The target is glucose 1-dehydrogenase from Pseudomonadota.

Target sequence: MSSEPLPRTPSFRLEGKRALITGAGRGIGLAAAVALADAGAHVTLAARTRTEIEAAAAAISAEGGHVAALQLDVMDSNAVERAIEAADAFDIFVNNAGTNRPKPFLDVTHDDFHAVMGLNVRAAFFAAQAVARKMVQAGRGGSIINISSQMGHVGAPNRTIYCASKWALEGLSKAMAAELGAHRIRVNTLGPTFIETPLARQFLANESFRAHVLSMIKLGRVGQVEDLMGAIVFLASDASALMTGSALLVDGGWTAT

Starting minibinder sequence: SDEETEEAVEEFEEFLEKLKENEDVDEDEAQEFAGMKIQVLEEKGQPKEVIRKLWRIKNEFFK

Here is the predicted structure of the unmutated complex.
């Protein structure tokens, strides 16, 4: 045997793939949708706020991307199930809707608990379940990306229920990976750090606030949504075909210590 | 002192009103930054009674 073909990097391209993104009207969800569309996927932007997702869809379409907008409140699991059942199976799911109610542990109310756990855990669970059922029926496998946080791997003051919810999502993702591997459905988390938005930029002009945030980020800068977009495409694509049940931290080293 | 407490509260209330006026800010992001603002003030040595009052103001503002 004088020669074997050289190994090649599997494709990062997503042509022919259908993706659903929740919380897609802004921020990480919008960036994920753009990244997947740029890689050739047909993306469906889901969020509660119709005007935001319609504006985002128009912008993606104007660049030649394949996009649809879907007004959807992920807290309404019956509506989510109906919408997903009515659609062709997705190949990629970015499970991104989430919330936080920061306050001291002793001040957390039952309503705060229900709001944060309800969206970050319960809604995420049943949206992923509905998507995964369609993936199984279609028999083509898939990739589910649960947007976690650095707070799914550490604790911090005033974030008790948020940390609990993100740690739960990390555990849920591993259990899903163990069960869904037989269907060639991969389940991974993406754990961002502090991501700069226009509001974050205003706060970072304050020296004390800047020092506080940067004290934890080993790379010495806050994240940009662009820092996550490559990871989204990687986890969605064949380039990560052996990754399931994994946590991909893109946190500038926050959780390394 | 009562004067320092009033200044910290006024500064924080102005901060919250600026967040409210900013059309590009979603409520979750605003809550996150309000909480972080209070944490920074605590790290700078603001009295605990002031910090507790700021948390009450923040929690009522986003109710």
């Amino acid at each position: 045997m004088s020669s074997e073909p050289l190994p090649r990097t599997p494709s990062f391209r997503l042509e022919g793939k259908r993706a659903l993104i929740t919380g897609a009207g802004r921020g990480i969800g919008l960036a994920a949708a753009v990244a997947l569309a740029d890689a050739g996927a047909h993306v469906t932007l889901a969020a509660r706020t119709r005007t935001e997702i319609e504006a985002a869809a128009a912008a993606i379409s104007a660049e030649g991307g394949h996009v649809a907008a879907l007004q959807l409140d992920v807290m309404d699991s019956n509506a989510v199930e109906r919408a997903i059942e009515a659609a062709d199976a997705f190949d990629i799911f970015v499970n991104n809707a989430g919330t936080n109610r920061p306050k001291p542990f002793l001040d957390v109310t039952h309503d705060d608990f229900h709001a944060v756990m309800g969206l970050n855990v319960r809604a995420a669970f049943f949206a992923a379940q509905a998507v995964a059922r369609k993936m199984v029926q279609a028999g083509r496998g898939g990739s589910i990306i649960n947007i976690s946080s650095q707070m799914g791997h550490v604790g911090a003051p005033n974030r008790t229920i948020y940390c609990a919810s993100k740690w739960a999502l990390e555990g849920l993702s591993k259990a899903m990976a163990a069960e869904l591997g037989a269907h060639r459905i991969r389940v991974n988390t993406l754990g961002p750090t502090f991501i700069e938005t226009p509001l974050a930029r205003q706060f970072l002009a304050n020296e004390s606030f800047r020092a506080h945030v940067l004290s934890m980020i080993k790379l010495g800068r806050v994240g940009q949504v662009e820092d996550l977009m490559g990871a989204i495409v990687f986890l969605a694509s064949d380039a990560s075909a052996l990754m399931t049940g994994s946590a991909l931290l893109v946190d500038g080293g926050w959780t390394a210590t | 002192s009562d004067e320092e407490t009033e200044e910290a509260v006024e500064e924080f209330e102005e901060f919250l009103e600026k967040l409210k006026e900013n059309e590009d800010v979603d409520e979750d992001e605003a809550q996150e930054f309000a909480g972080m603002k209070i944490q920074v003030l605590e790290e700078k040595g603001q009295p605990k009674e002031v910090i507790r009052k700021l948390w009450r103001i923040k929690n009522e503002f986003f109710k």

All structures and changes in binding described here are computed, and none has been checked by experiment.

Trial 1 makes E29Q+E32T+W55I in the starting design, our first template. Binder Glu29 hydrogen-bonds to target Thr197, Glu32 engages target Asn100 and Arg159, and Trp55 lies against target Pro102, Lys103, Pro104 and Asn158. The combination is predicted to be severely damaging and is discarded. No reliable bound arrangement emerges, so the loss cannot be traced to any one contact.

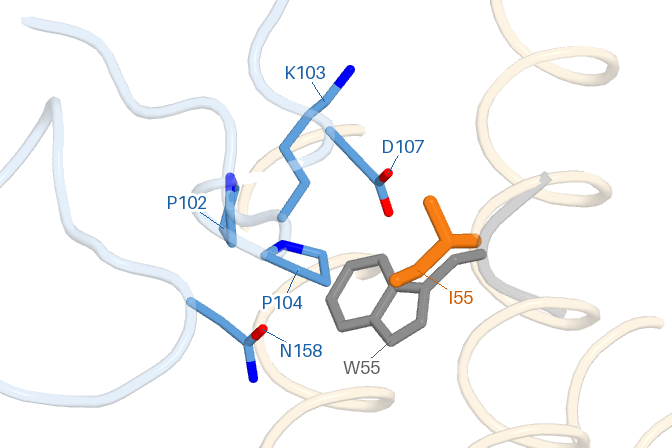
W55I near target Pro102, Lys103, Pro104 and Asn158, with the old side chain gray, the new one orange and target residues blue. Here and below, any dashes link polar atoms that lie close in one sampled model; the text goes by what most predictions agree on, which may be fewer bonds.

Trial 2 is F33W+E43T+W55Y. Binder Phe33 sits among target Phe194, Leu199, Ala200, Phe203 and Phe209, Glu43 hydrogen-bonds to target His212, and Trp55 covers the target's Pro102 loop. The predicted effect is neutral, and the template stays. Trp33 and Tyr55 each lose some partners, while Thr43 gains a hydrogen bond to target Ser208, so gains and losses may cancel.

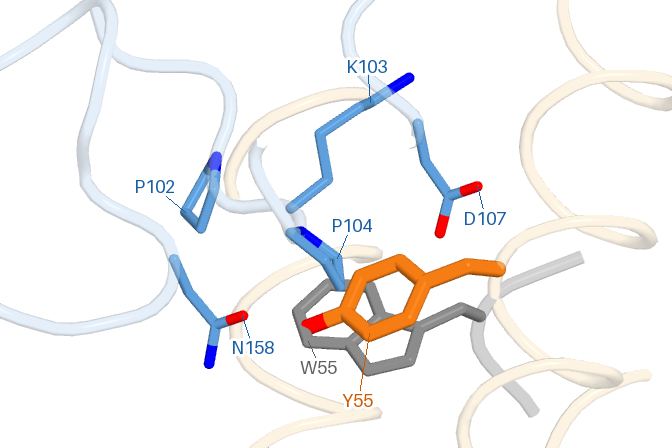
W55Y beside target Pro102, Lys103, Pro104 and Asn158.

Trial 3, F33Y+Q39M, changes the same binder Phe33 along with Gln39, which only grazes target Asn158, Arg159 and nearby residues. This pair is expected to help and becomes the template. Tyr33 keeps target Leu199 and Phe203, and Met39 settles against target Pro102 and Asn158. Fuller contact with these loops may be the reason, though binder Asp28 also gains a salt bridge to target Arg48.

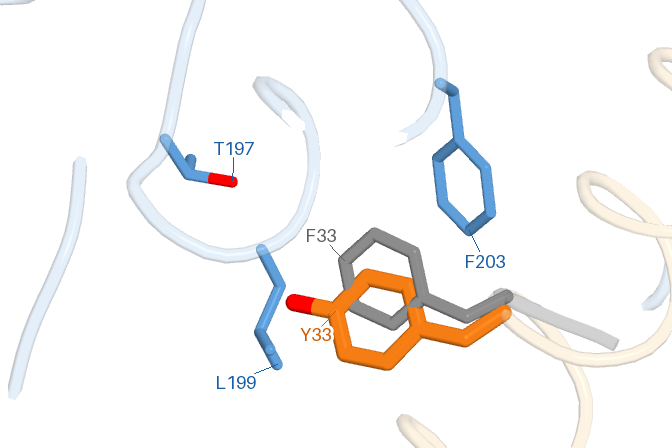
F33Y near target Thr197, Leu199 and Phe203, with the old binder laid onto the new pose.

Trial 4 is D24Y+E43T. Binder Asp24 has a backbone hydrogen bond with target Arg26, and Glu43 now rests on target Ser208, Phe209 and His212. The pair is predicted to be deleterious and is dropped. The backbone bond survives, but Thr43 reaches only Ser208. A shorter side chain may cover this helix less well, although E43T was part of a neutral set on the earlier template.

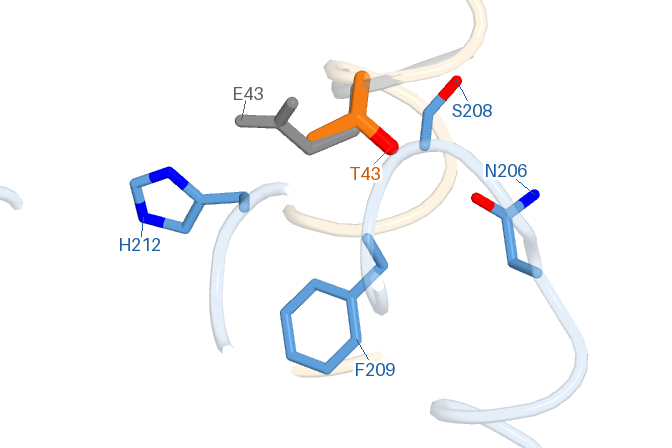
E43T beside target Ser208, Phe209 and His212.

In trial 5, F15N+D24Y+G35M, the binder positions changed are Phe15 against target Phe203, Asp24 at target Arg26, and Gly35, which hardly reaches target Pro102. The set is predicted to be tolerated, without displacing the template. Asn15 loses contact and Tyr24 nearly does, whereas Met35 meets target Pro102, Asn158 and Arg159. The added packing may offset the losses.

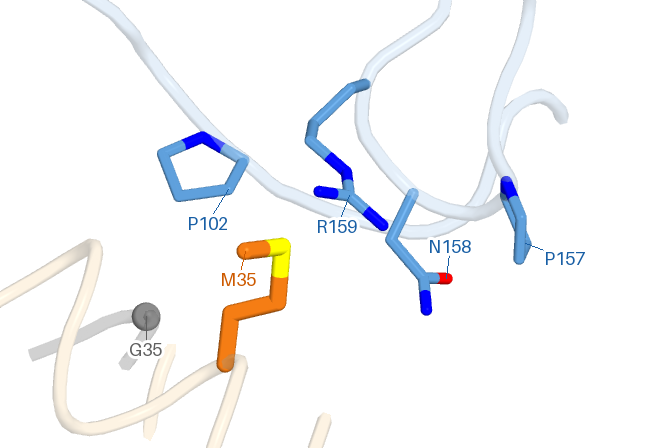
G35M with target Pro102, Asn158 and Arg159.

Trial 6 makes Q31R+M39F+V40S. Binder Gln31 lies on target Arg101, Met39 on target Pro102 and Asn158, and Val40 on target Phe203, Asn206 and Phe209. These substitutions are expected to hurt and are not kept. Phe39 leaves the loops for Phe209, Ser40 loses Phe203, and Arg31 brings a positive charge near Arg101. Lost packing is a plausible cause, but the effects cannot be separated.

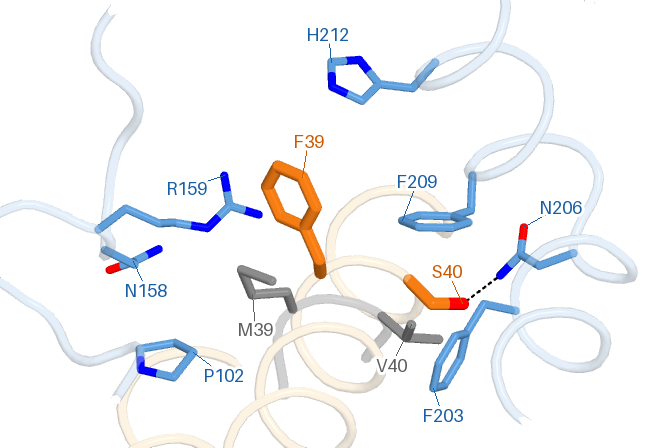
M39F+V40S among target Pro102, Asn158, Phe203, Asn206 and Phe209.

Trial 7 is M36Y+M39E+E43L. Binder Met36 touches target Phe194 and Phe203, Met39 touches target Pro102 and Asn158, and Glu43 spans target Ser208, Phe209 and His212. Predicted to be advantageous, this design becomes the template. Glu39 hydrogen-bonds to Asn158 and forms a salt bridge with target Arg159, while Tyr36 and Leu43 keep their predecessors' partners. The chemistry probably matches better: an acid faces an arginine, a ring faces rings, and leucine replaces a charge beside Phe209.

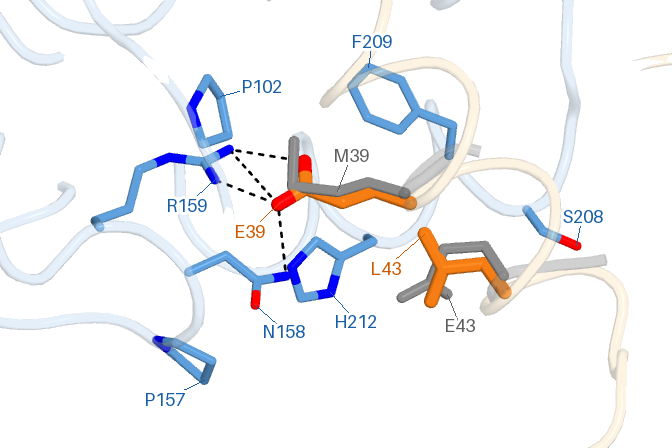
M39E+E43L with target Asn158, Arg159, Ser208, Phe209 and His212.

Trial 8 tests Q31G+N59E. Binder Gln31 rests on target Arg101, and Asn59 hydrogen-bonds to target Lys103 and the backbone of target Asp107. The pair is predicted to be strongly deleterious and is rejected. Both new residues have only marginal contact with the target. Losing the packing and hydrogen bonds likely matters, and glycine may also destabilize the binder's second helix.

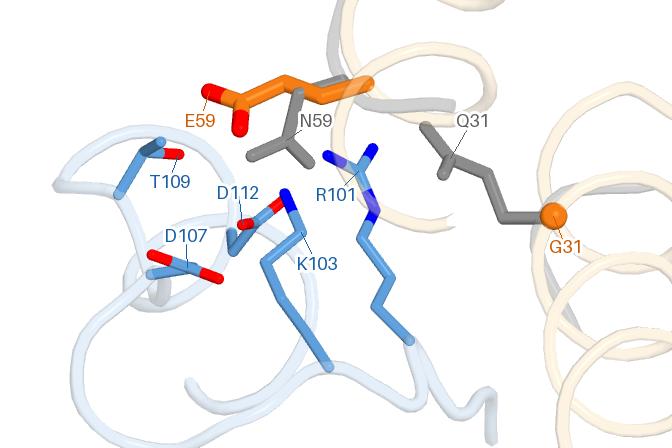
Q31G+N59E near target Arg101, Lys103 and Asp107.

Trial 9 is V40M+K44D. Binder Val40 contacts target Phe203, Asn206 and Phe209, while Lys44 merely brushes Asn206. The change is predicted to be beneficial and is carried forward. Met40 keeps the same partners, and Asp44 hydrogen-bonds to target Asn206 and Ser208. Methionine may fill the space more fully, while a short carboxylate seems well placed to accept bonds from the amide and hydroxyl.

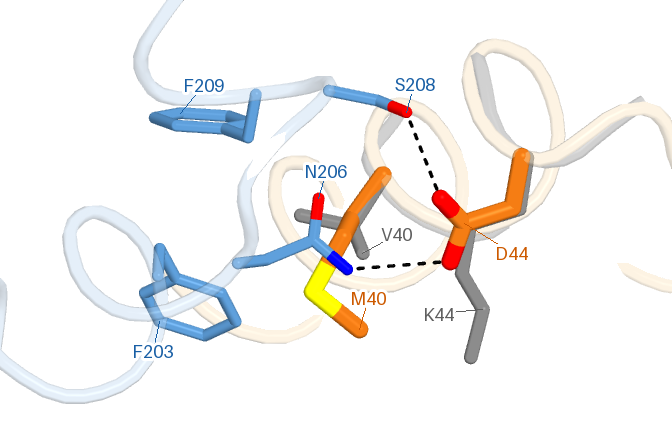
V40M+K44D beside target Phe203, Asn206, Ser208 and Phe209.

Trial 10 makes D28S+Q31R+G35A. Binder Asp28 pairs with target Arg48 and touches target Thr99, Gln31 lies on target Arg101, and Gly35 grazes target Pro102. Together they are expected to help, and all three enter the template. Ser28 trades the salt bridge for a hydrogen bond to Thr99, and Ala35 sits against Pro102, perhaps also steadying its own helix. Arg31 still touches Arg101, but lies near the positive charges of both that residue and target Lys103, so it need not be contributing.

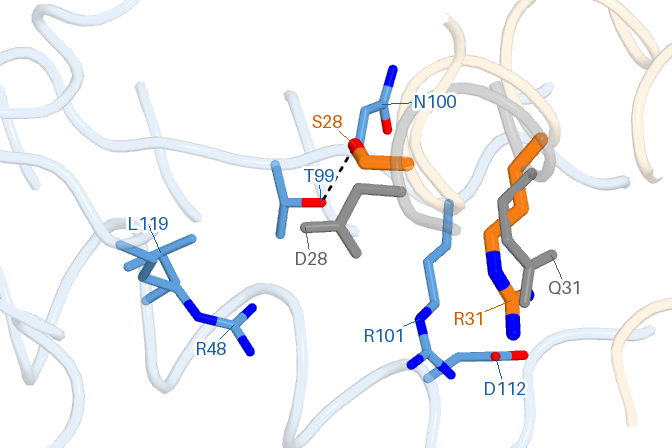
D28S+Q31R with target Arg48, Thr99 and Arg101.

Trial 11 is F15L+R31Q+K37L. Binder Phe15 and Lys37 both lean on target Phe203, and Arg31 on target Arg101. The set is predicted to be damaging, so the template stands. Gln31 relieves the crowding of like charges, but Leu15 and Leu37 scarcely reach Phe203, and binder Met40 loses it too. Uncovering that ring is the likely cost.

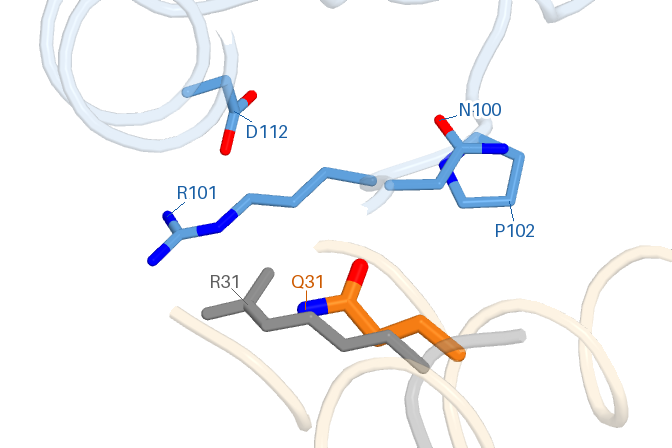
R31Q near target Asn100, Arg101 and Pro102.

Trial 12 tests Y33F+A35L+L43F. Binder Tyr33 now hydrogen-bonds to target Thr197, Ala35 touches target Pro102, and Leu43 covers target Ser208, Phe209 and His212. This set is expected to hurt and is left behind. All three positions keep their packing partners, but Phe33 lacks the hydroxyl for Thr197, and binder Glu39 loses its bond to target Asn158. Extra nonpolar bulk apparently does not make up for these polar contacts.

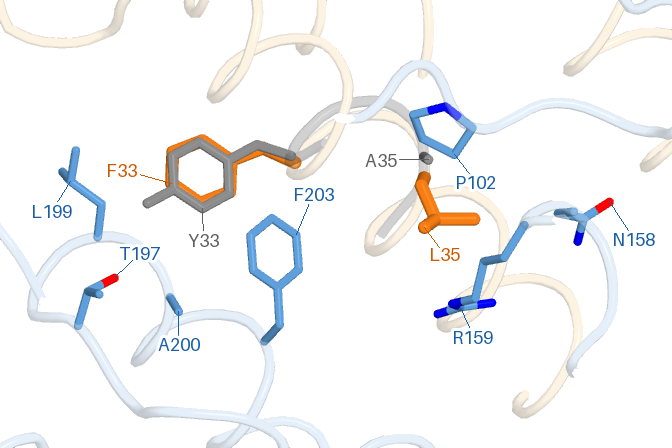
Y33F+A35L among target Pro102, Thr197, Leu199 and Phe203.

Trial 13 is R31Q+K37L+V50T. Binder Arg31 contacts target Arg101, Lys37 contacts target Phe203, and Val50 has no persistent partner on the target. The prediction is neutral, and the template is unchanged. Gln31 and Leu37 keep those contacts, and Thr50 stays off the interface. By comparison, F15L looks responsible in trial 11, although replacing binder Phe15 was tolerated in trial 5, where new contacts may have compensated.

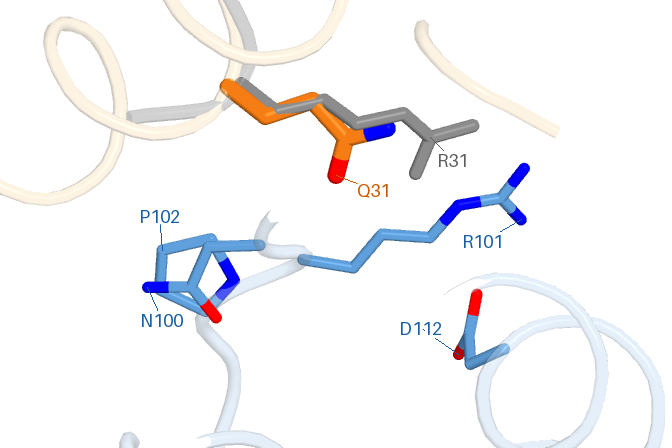
R31Q beside target Arg101, Pro102 and Asp112.

Trial 14 makes D24Q+V25F+E39V. Binder Asp24 has its backbone bond with target Arg26, Val25 touches target Leu199, and Glu39 engages target Asn158 and Arg159. The result is predicted to be highly damaging and is discarded. Phe25 retains Leu199, but Gln24 disengages and Val39 touches target Phe209 in place of the loop. Losing the acid's bonds is a likely contributor, though binder Phe15 and Tyr33 also lose contacts.

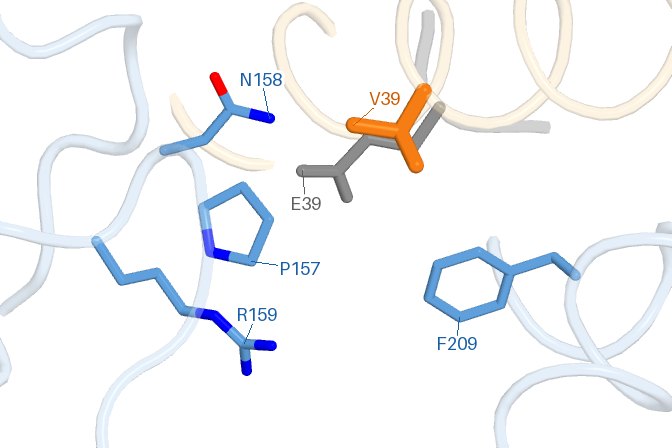
E39V with target Asn158, Arg159 and Phe209.

Trial 15 is E29Q+R31Q+M40Y. Binder Glu29 now forms a salt bridge with target Arg26, Arg31 lies on target Arg101, and Met40 meets target Phe203, Asn206 and Phe209. Predicted to be deleterious, the set is not adopted. Gln29 gives up the salt bridge. Tyr40 leaves Phe203 and hydrogen-bonds to Asn206, while binder Asp44 loses that bond and Leu43 loses packing. Both the missing charge and a ring that disturbs its neighbours may matter.

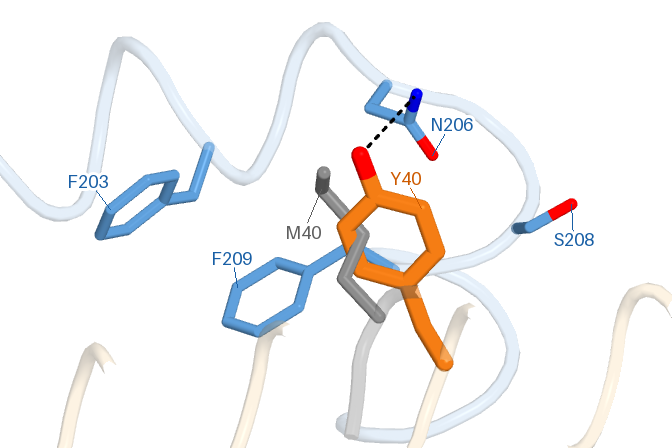
M40Y among target Phe203, Asn206, Ser208 and Phe209.

Trial 16 tests D26T+K37L. Binder Asp26 makes no lasting target contact, and Lys37 rests on target Phe203. The pair is predicted to be tolerated, and the template stays. Thr26 picks up target Arg26, and Leu37 keeps Phe203. As in trial 13, binder position 37 seems to need its hydrocarbon more than its charge.

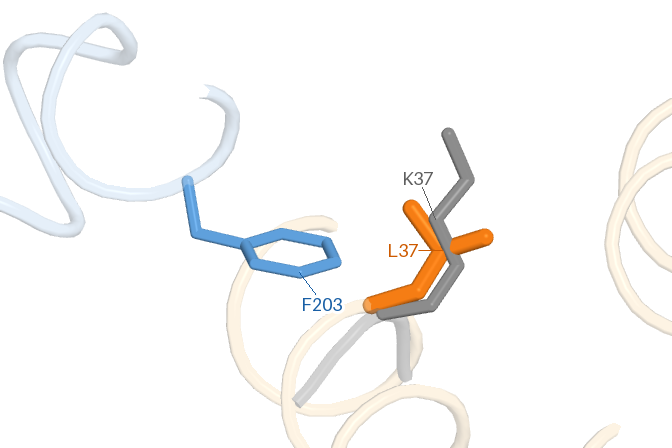
K37L beside target Phe203.

Trial 17 is E29R+Y36L. Binder Glu29 pairs with target Arg26, and Tyr36 nestles among target Phe194, Phe203 and Phe209. These substitutions are expected to hurt and are dropped. Arg29 loses the salt bridge and only skims target Ile195 and Thr197, while Leu36 keeps the same aromatic partners. Charge reversal is the more visible explanation, but leucine may also fill the site less well.

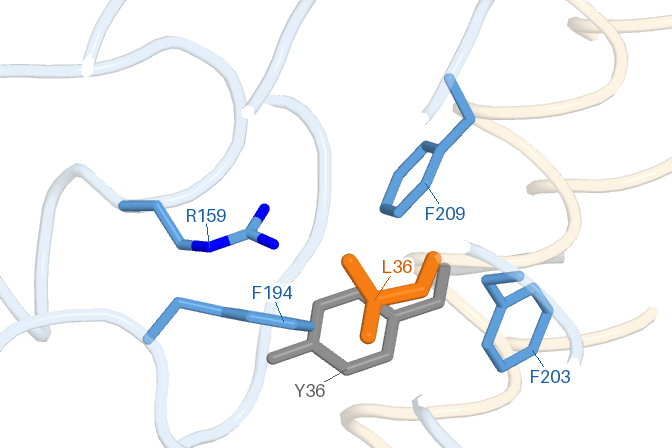
Y36L with target Phe194, Phe203 and Phe209.

Trial 18 makes E32Q+A35Q+K37W. Binder Glu32 now lightly touches target Asn100 and Pro102, Ala35 sits on Pro102, and Lys37 on target Phe203. The combination is predicted to be deleterious and is not kept. Gln32 remains peripheral, and Gln35 and Trp37 retain their positions' partners, so the contacts do not explain the result.

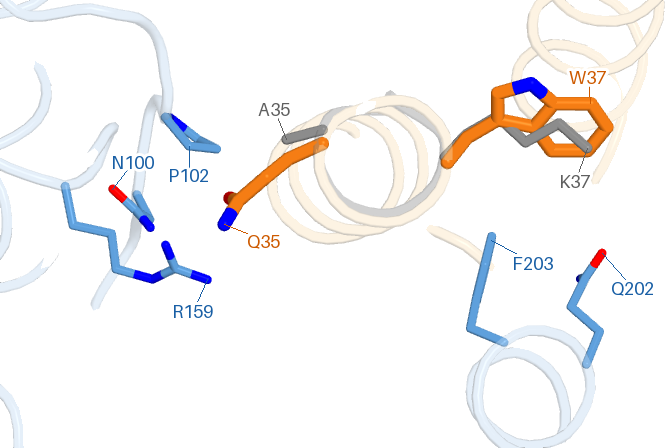
A35Q+K37W near target Pro102, Gln202 and Phe203.

The best design is the template from trial 10, which carries D28S+Q31R+F33Y+G35A+M36Y+Q39E+V40M+E43L+K44D relative to the start. Its interface is modelled with confidence, and together the substitutions are predicted to be strongly advantageous.

Final sequence: SDEETEEAVEEFEEFLEKLKENEDVDESEAREYAAYKIEMLELDGQPKEVIRKLWRIKNEFFK

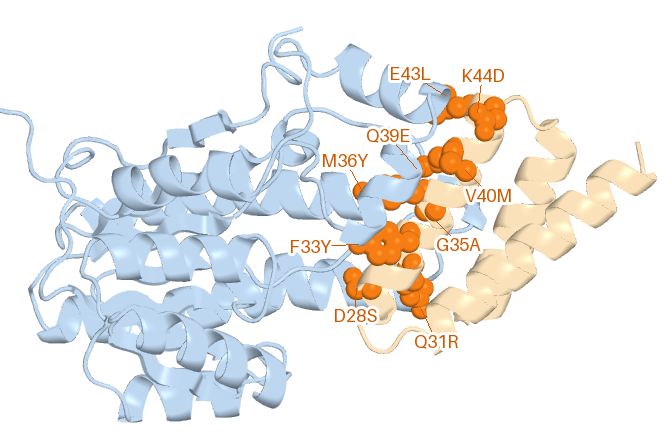
The whole final complex, with the target pale blue, the binder pale orange and side chains that differ from the start as orange spheres.

The predictions favor a binder whose second helix covers the target's hydrophobic patch of Phe194, Leu199, Phe203 and Phe209. On the binder, that means tyrosines at 33 and 36, a flexible methionine at 40 and leucine at 43, supported by Phe15 and an aliphatic stretch at 37.

Around the patch, they favor matched polar groups: binder Glu39 for target Asn158 and Arg159, binder Glu29 for target Arg26, binder Asp44 for target Asn206 and Ser208, and the hydroxyls of binder Ser28 and Tyr33 for target Thr99 and Thr197, respectively. Binder Ala35, Trp55, Lys58 and Asn59 cover the target's stretch from Pro102 to Asp107, while binder position 31 appears to accept arginine or glutamine.

Because substitutions came in groups, these preferences are inferences. With that limit, the predictions argue against removing the binder's acids at 29 and 39, pairing glycine at 31 with glutamate at 59, placing serine or tyrosine at 40, and thinning the cover over target Phe203.